User: A loop tryptophan sits among the residues of this site on an acetyltransferase from Lactobacillaceae.

The target is: MNSKLYQDGVQESKRSKSLCFKLNQTDPSDIKTRAYLEELFEDRLPDDSNIWTPTQIDRAKPIKIGHNVFINHSLITVALGGIVIDDNVQIAPEVTLLTANHDIEHMNILKTAPIHIKEGAWIGAKAILLPGFTIGEHAIVGAGAIVTKDVEPYNVVGGNPAKVIKKLNK

The starting 71-residue minibinder is: SKSPSERAEALREVVEVALERMRGTQPPAITENLRRLASELLEDAEDPDIFAVLAGMAAEFGGPEELERLN

How do they meet?

Reply: All structures and binding outcomes here are computed predictions, not measurements. That tryptophan, target W122, touches L34 on the binder's second helix and M57 and F61 on its third. To one side, binder I30 rests against target F70 and Q90. To the other, binder I50 meets the target strand carrying I165 and K166, and binder D44 forms a salt bridge with that lysine.

User: Should I30K/L41F, both in helix 2, be avoided?

Reply: Yes, predicted binding drops sharply. Originally, I30 lies against target F70 and Q90, and L41 against target K166. The mutant cannot be placed reliably, so its contacts explain nothing, and neither replacement can be singled out.

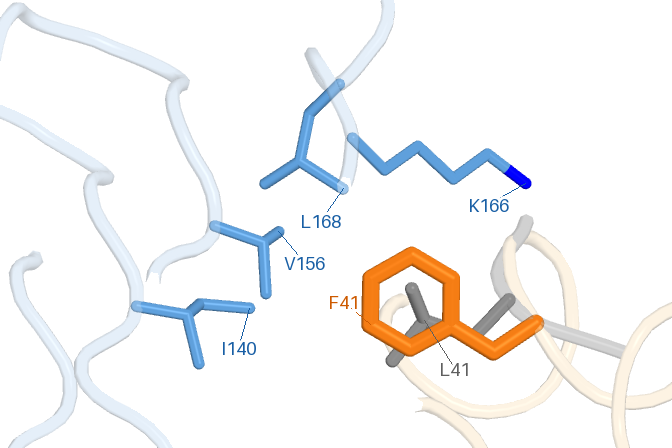
L41F is shown with the old side chain gray, the new one orange, and target I140, V156, K166 and L168 blue. The close-ups each come from a single predicted structure, whose polar contacts are dashed; a bond that most other predictions lack is treated as absent in the text.

User: Real talk, is Q26M/E40Q bad news for binding?

Reply: No, good news: predicted binding rises, making this the current lead. Binder loop residue 26 moves from target W52 to F70, a plausible partner for nonpolar methionine. In helix 2, Q40 keeps the hydrogen bond to target N169's backbone but loses the other bond to N169 and the K166 contact. Either replacement could account for the gain.

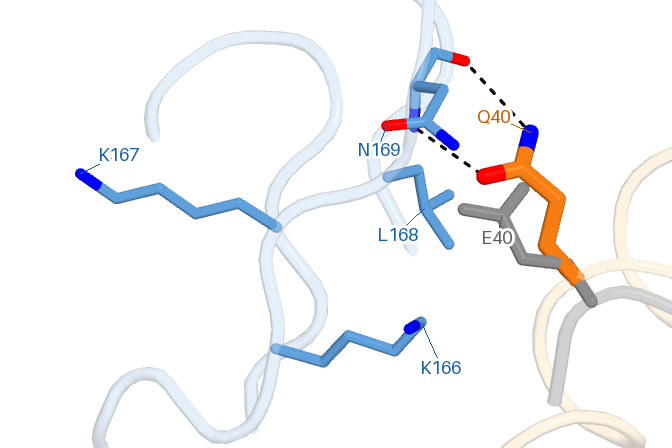
E40Q is shown beside target K166, L168 and N169.

User: Is binding enhanced by Q40D/G62V?

Reply: No, it is essentially unaltered in the prediction, so neither is kept. The shorter aspartate only grazes target K166, L168 and N169, without the backbone hydrogen bond. Binder loop position 62 has no lasting target contact either way. New contacts from binder E60 and F61 to target W122 may compensate.

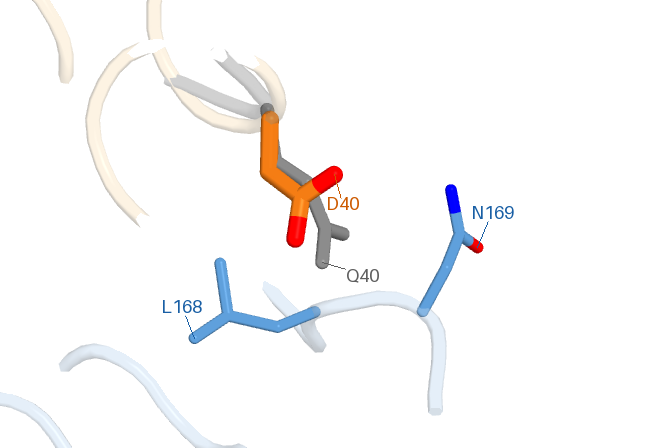
Q40D is shown beside target L168 and N169.

User: Should M22K, in helix 1, be avoided?

Reply: Yes, modelled binding drops. Methionine brushes target Q90 and W122, while lysine makes no consistent contact. So small a loss explains little, though a charge may disturb the nonpolar packing nearby.

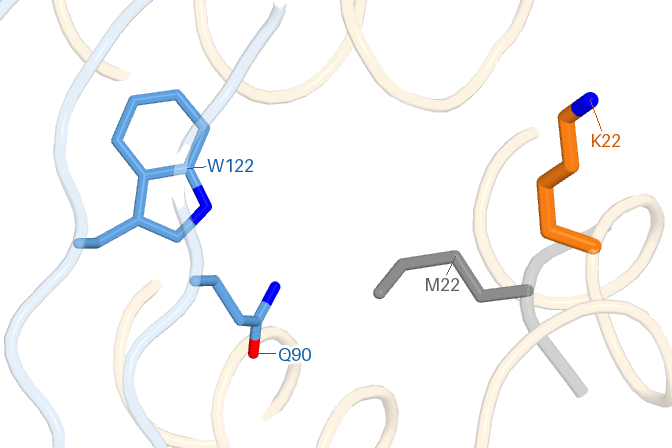
M22K is shown near target Q90 and W122.

User: Is N33H, in helix 2, bad news?

Reply: Yes, predicted binding suffers. Asparagine hydrogen-bonds to the backbone of target G120, whereas histidine leans on and bonds to target H138. The smaller side chain may fit better beside these loops.

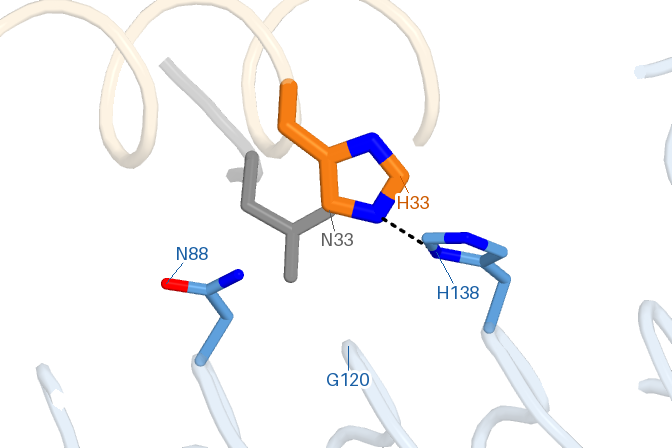
N33H is shown with target N88, G120 and H138.

User: Does the neighbouring L34F enhance binding?

Reply: Yes, predicted binding is enhanced, and F34 joins the current lead. Both side chains touch target W122, but an aromatic ring probably covers the tryptophan's broad surface better. Binder F61 also gains contact with that tryptophan.

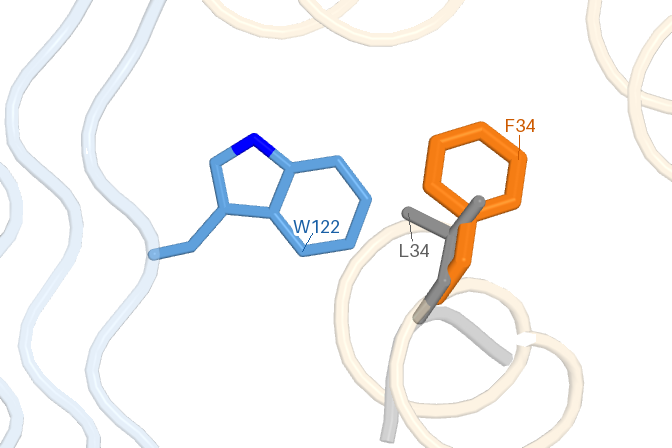
L34F is shown against target W122.

User: Should D49F, in helix 3, be avoided?

Reply: Yes, computed binding falls. Aspartate and phenylalanine both lie against target I165, so the added hydrophobic bulk finds no new partner. The contacts leave the decline unexplained.

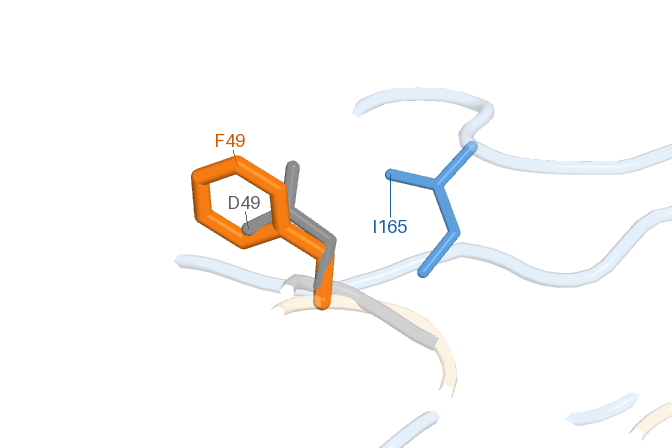
D49F is shown beside target I165.

User: Real talk, is N33F/E60W bad news?

Reply: Yes, predicted binding suffers badly. F33 only skims the target, as asparagine does in the current lead. In helix 3, W60 keeps target A92 and P93 and adds F70, N72 and W122, while binder M26 loses target F70 and binder L37 loses target W122. The large ring may displace its neighbours, but its effect is not isolated.

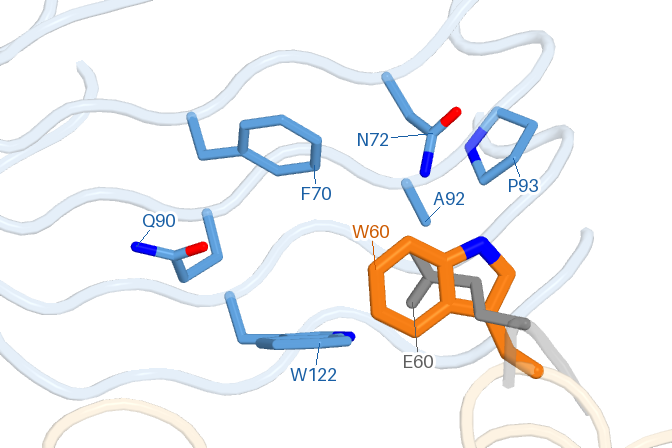
E60W is shown among target F70, N72, A92, P93 and W122.

User: Is binding enhanced by F34I?

Reply: No, it is predicted to be diminished. Isoleucine still reaches target W122 and adds Q90, while binder L41 loses target K166. Phenylalanine outranks both leucine and isoleucine here, suggesting that a flat ring matters beyond hydrophobicity alone.

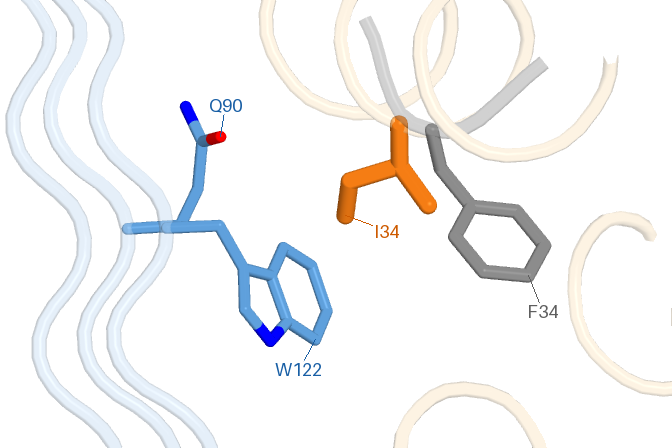
F34I is shown with target Q90 and W122.

User: Should M22W/I50M be avoided?

Reply: Yes, expected binding drops steeply. W22 loses methionine's faint touch on target W122. In helix 3, M50 keeps target I165 and K166 and adds V156, but binder L41 comes away from that lysine. Either bulk at 22 or the loss of branching at 50 could be responsible.

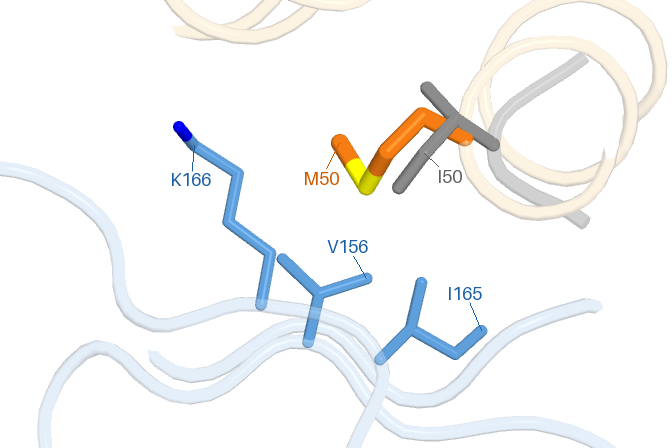
I50M is shown with target V156, I165 and K166.

User: Is L41Y bad news for binding?

Reply: Yes, predicted binding suffers severely. Leucine rests against target K166, and the tyrosine mutant has no dependable bound arrangement. Together with the earlier mutant containing L41F, this suggests too little room for an aromatic ring.

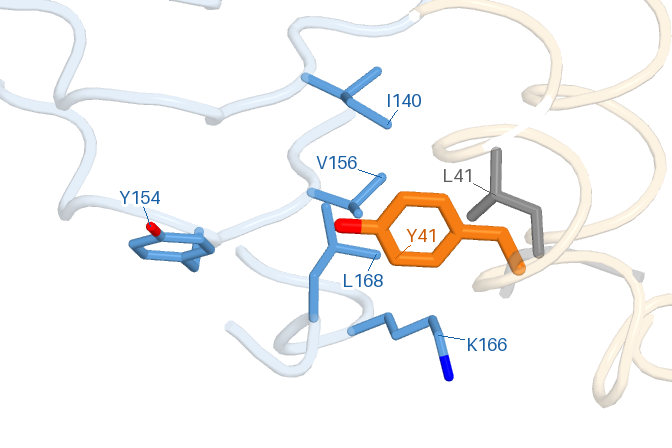
L41Y is laid onto the earlier design's pose, near target I140, Y154, V156, K166 and L168.

User: Does N33F/F34I enhance binding?

Reply: No, modelled binding is greatly diminished. F33 settles against target H138, I34 nearly loses target W122, and the binder shifts, giving up contacts such as its M26 with target F70. F34I alone costs less, so N33F probably adds to the damage.

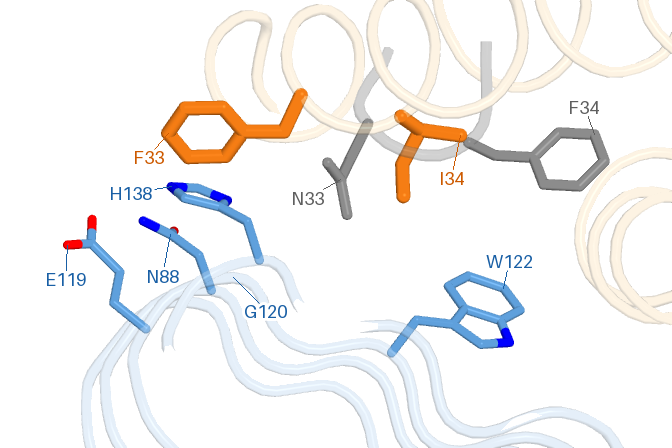
N33F/F34I is shown with target N88, G120, W122 and H138.

User: Should L37A, in helix 2, be avoided?

Reply: No, it boosts predicted binding greatly and enters the current lead. Leucine presses on target W122 and I140, while alanine hardly reaches I140 and L168. Yet binder A29 and I30 now meet target N88, and binder L41 meets target L168. Removing bulk apparently lets the helix sit closer along its length, so a residue that makes contacts can still be in the way.

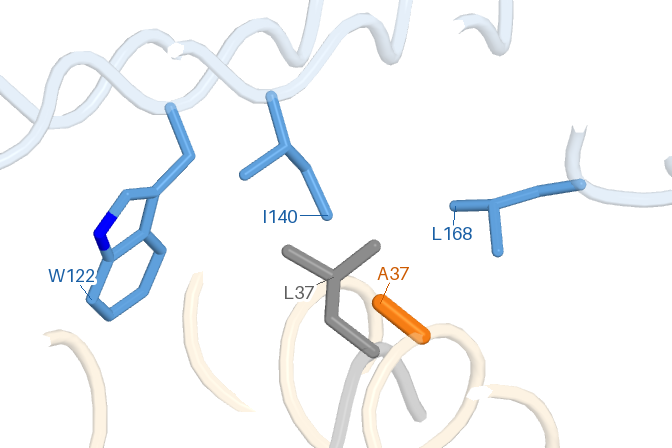
L37A is shown with target W122, I140 and L168.

User: Real talk, is Q40F bad news?

Reply: Yes, computed binding suffers. Phenylalanine still touches target L168 and N169 but loses the hydrogen bond to N169's backbone. The earlier neutral mutant containing D40 also lacks that bond, so polarity may matter more than the bond itself.

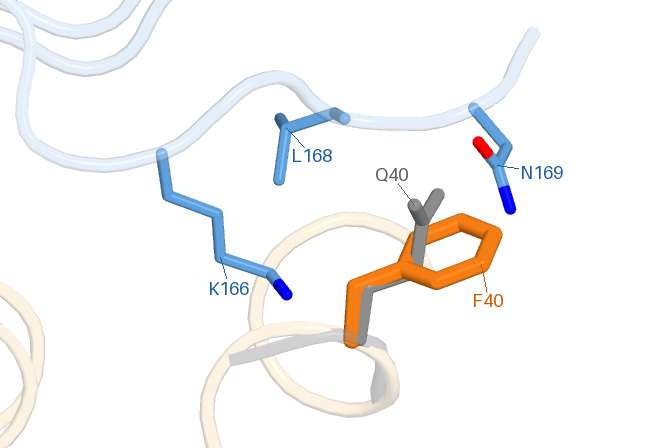
Q40F is shown beside target K166, L168 and N169.

User: Is binding enhanced by I30Y/I50F?

Reply: No, it is sharply diminished in the prediction. Y30 trades target N88 for W122 and gains a backbone hydrogen bond with Q90, while F50 keeps isoleucine's partners. Binder A29 and L41 lose the contacts gained with L37A, suggesting that one or both rings prop the helix away again.

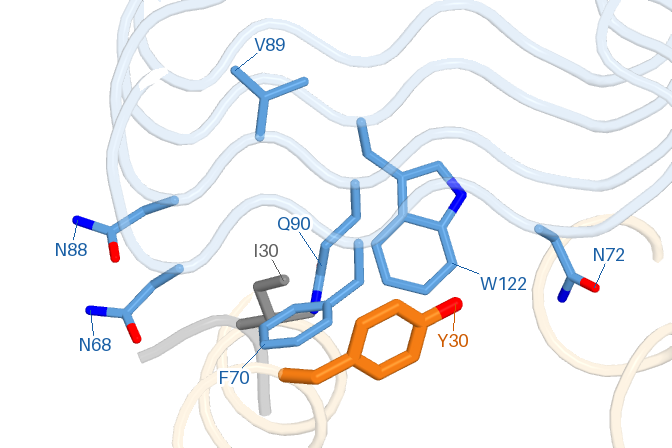
I30Y is shown among target F70, N88, Q90 and W122.

User: Should M26V/R36K/G62V be avoided?

Reply: No, it boosts predicted binding, and all three pass into the current lead. V26 keeps the contact with target F70. In helix 2, K36 loses arginine's glancing touch on target K170, and V62 has no regular partner. Elsewhere, binder T25 gains target W52, binder F61 gains target F70, and binder E60 hydrogen-bonds to target N72. The binder's loops may settle better, though no single replacement can take the credit.

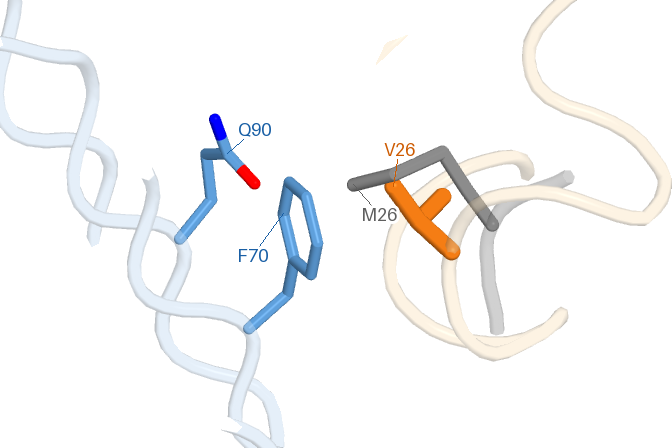
M26V is shown near target F70 and Q90.

User: Is N33L/E60W bad news for binding?

Reply: Yes, expected binding suffers. L33 sits more firmly on target G120, but binder A29 loses target N88. W60 touches target W52, N72 and P93 while giving up glutamate's hydrogen bonds to N72 and Q90. Those polar partners may prefer glutamate, although W60 never appears without a change at 33.

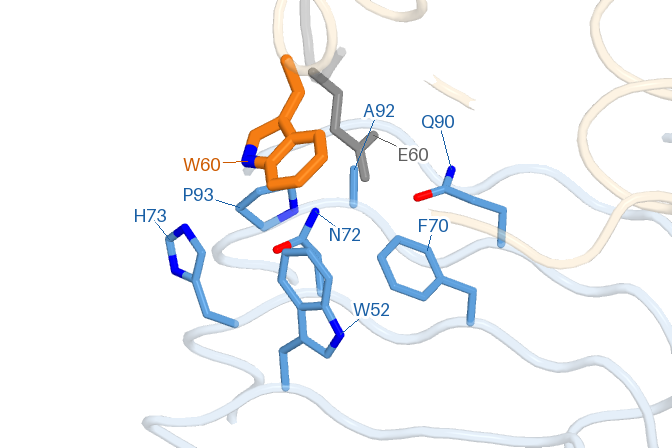
E60W is shown among target W52, N72, Q90 and P93.

User: Does I50M/M57F enhance binding?

Reply: No, predicted binding is much diminished. M50 keeps target I165 and K166. Along the same helix, F57 retains target W122 and I140 and adds I123 and G124, while binder E60 loses its bond to target N72. The rigid ring may crowd this surface, but I50M features in another poor mutant and could also be responsible.

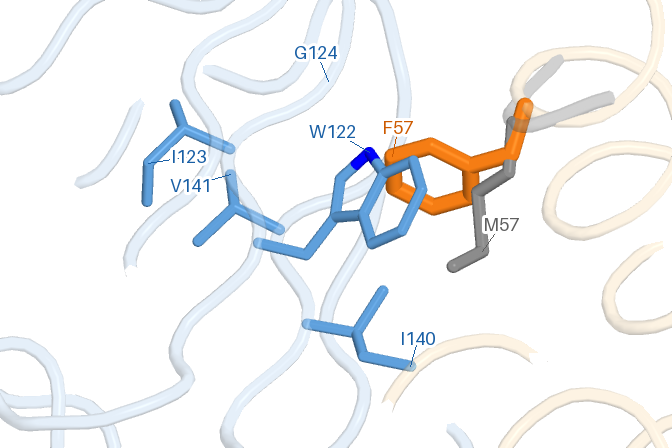
M57F is shown with target W122, I123, G124 and I140.

User: Which design ranks best overall, and what does this target want?

Reply: The best carries Q26V/L34F/R36K/L37A/E40Q/G62V, with a confidently modelled interface and far better predicted binding than the start.

Its sequence is: SKSPSERAEALREVVEVALERMRGTVPPAITENFRKAASQLLEDAEDPDIFAVLAGMAAEFVGPEELERLN

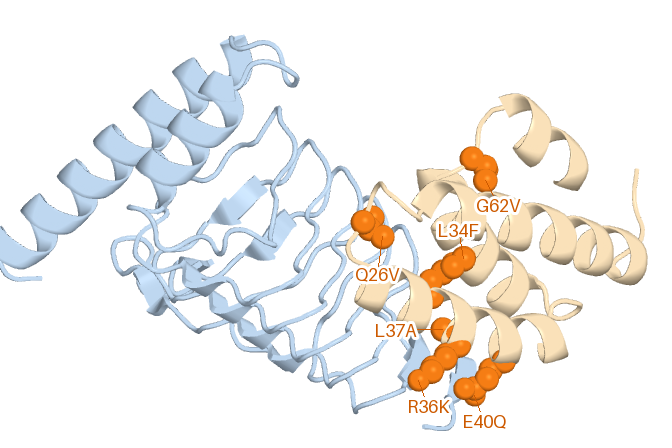
The whole complex shows the target pale blue, the binder pale orange, and side chains that differ from the start as orange spheres.

The predictions favor a nonpolar cluster around target W122, with aromatic binder F34 joined by M22, I30, M57 and F61, and a small alanine at binder position 37. Single replacements support the choices at 34 and 37 most directly. Target F70 takes hydrophobic contacts from binder V26, I30 and F61, while the target stretch from I165 to L168 suits the binder's branched L41 and I50.

Polar binder residues complete the modelled interface: Q40 bonds to target N169's backbone, D44 pairs with target K166, and E60 bonds to target N72 and Q90.

The predictions disfavor lysine at binder position 22, histidine at 33, isoleucine at 34, and the aromatic replacements at 40, 41 and 49. Larger rings at 30, 50, 57 and 60 also fare poorly, though they appear only in combinations. Overall, a close fit seems to count for more than added bulk.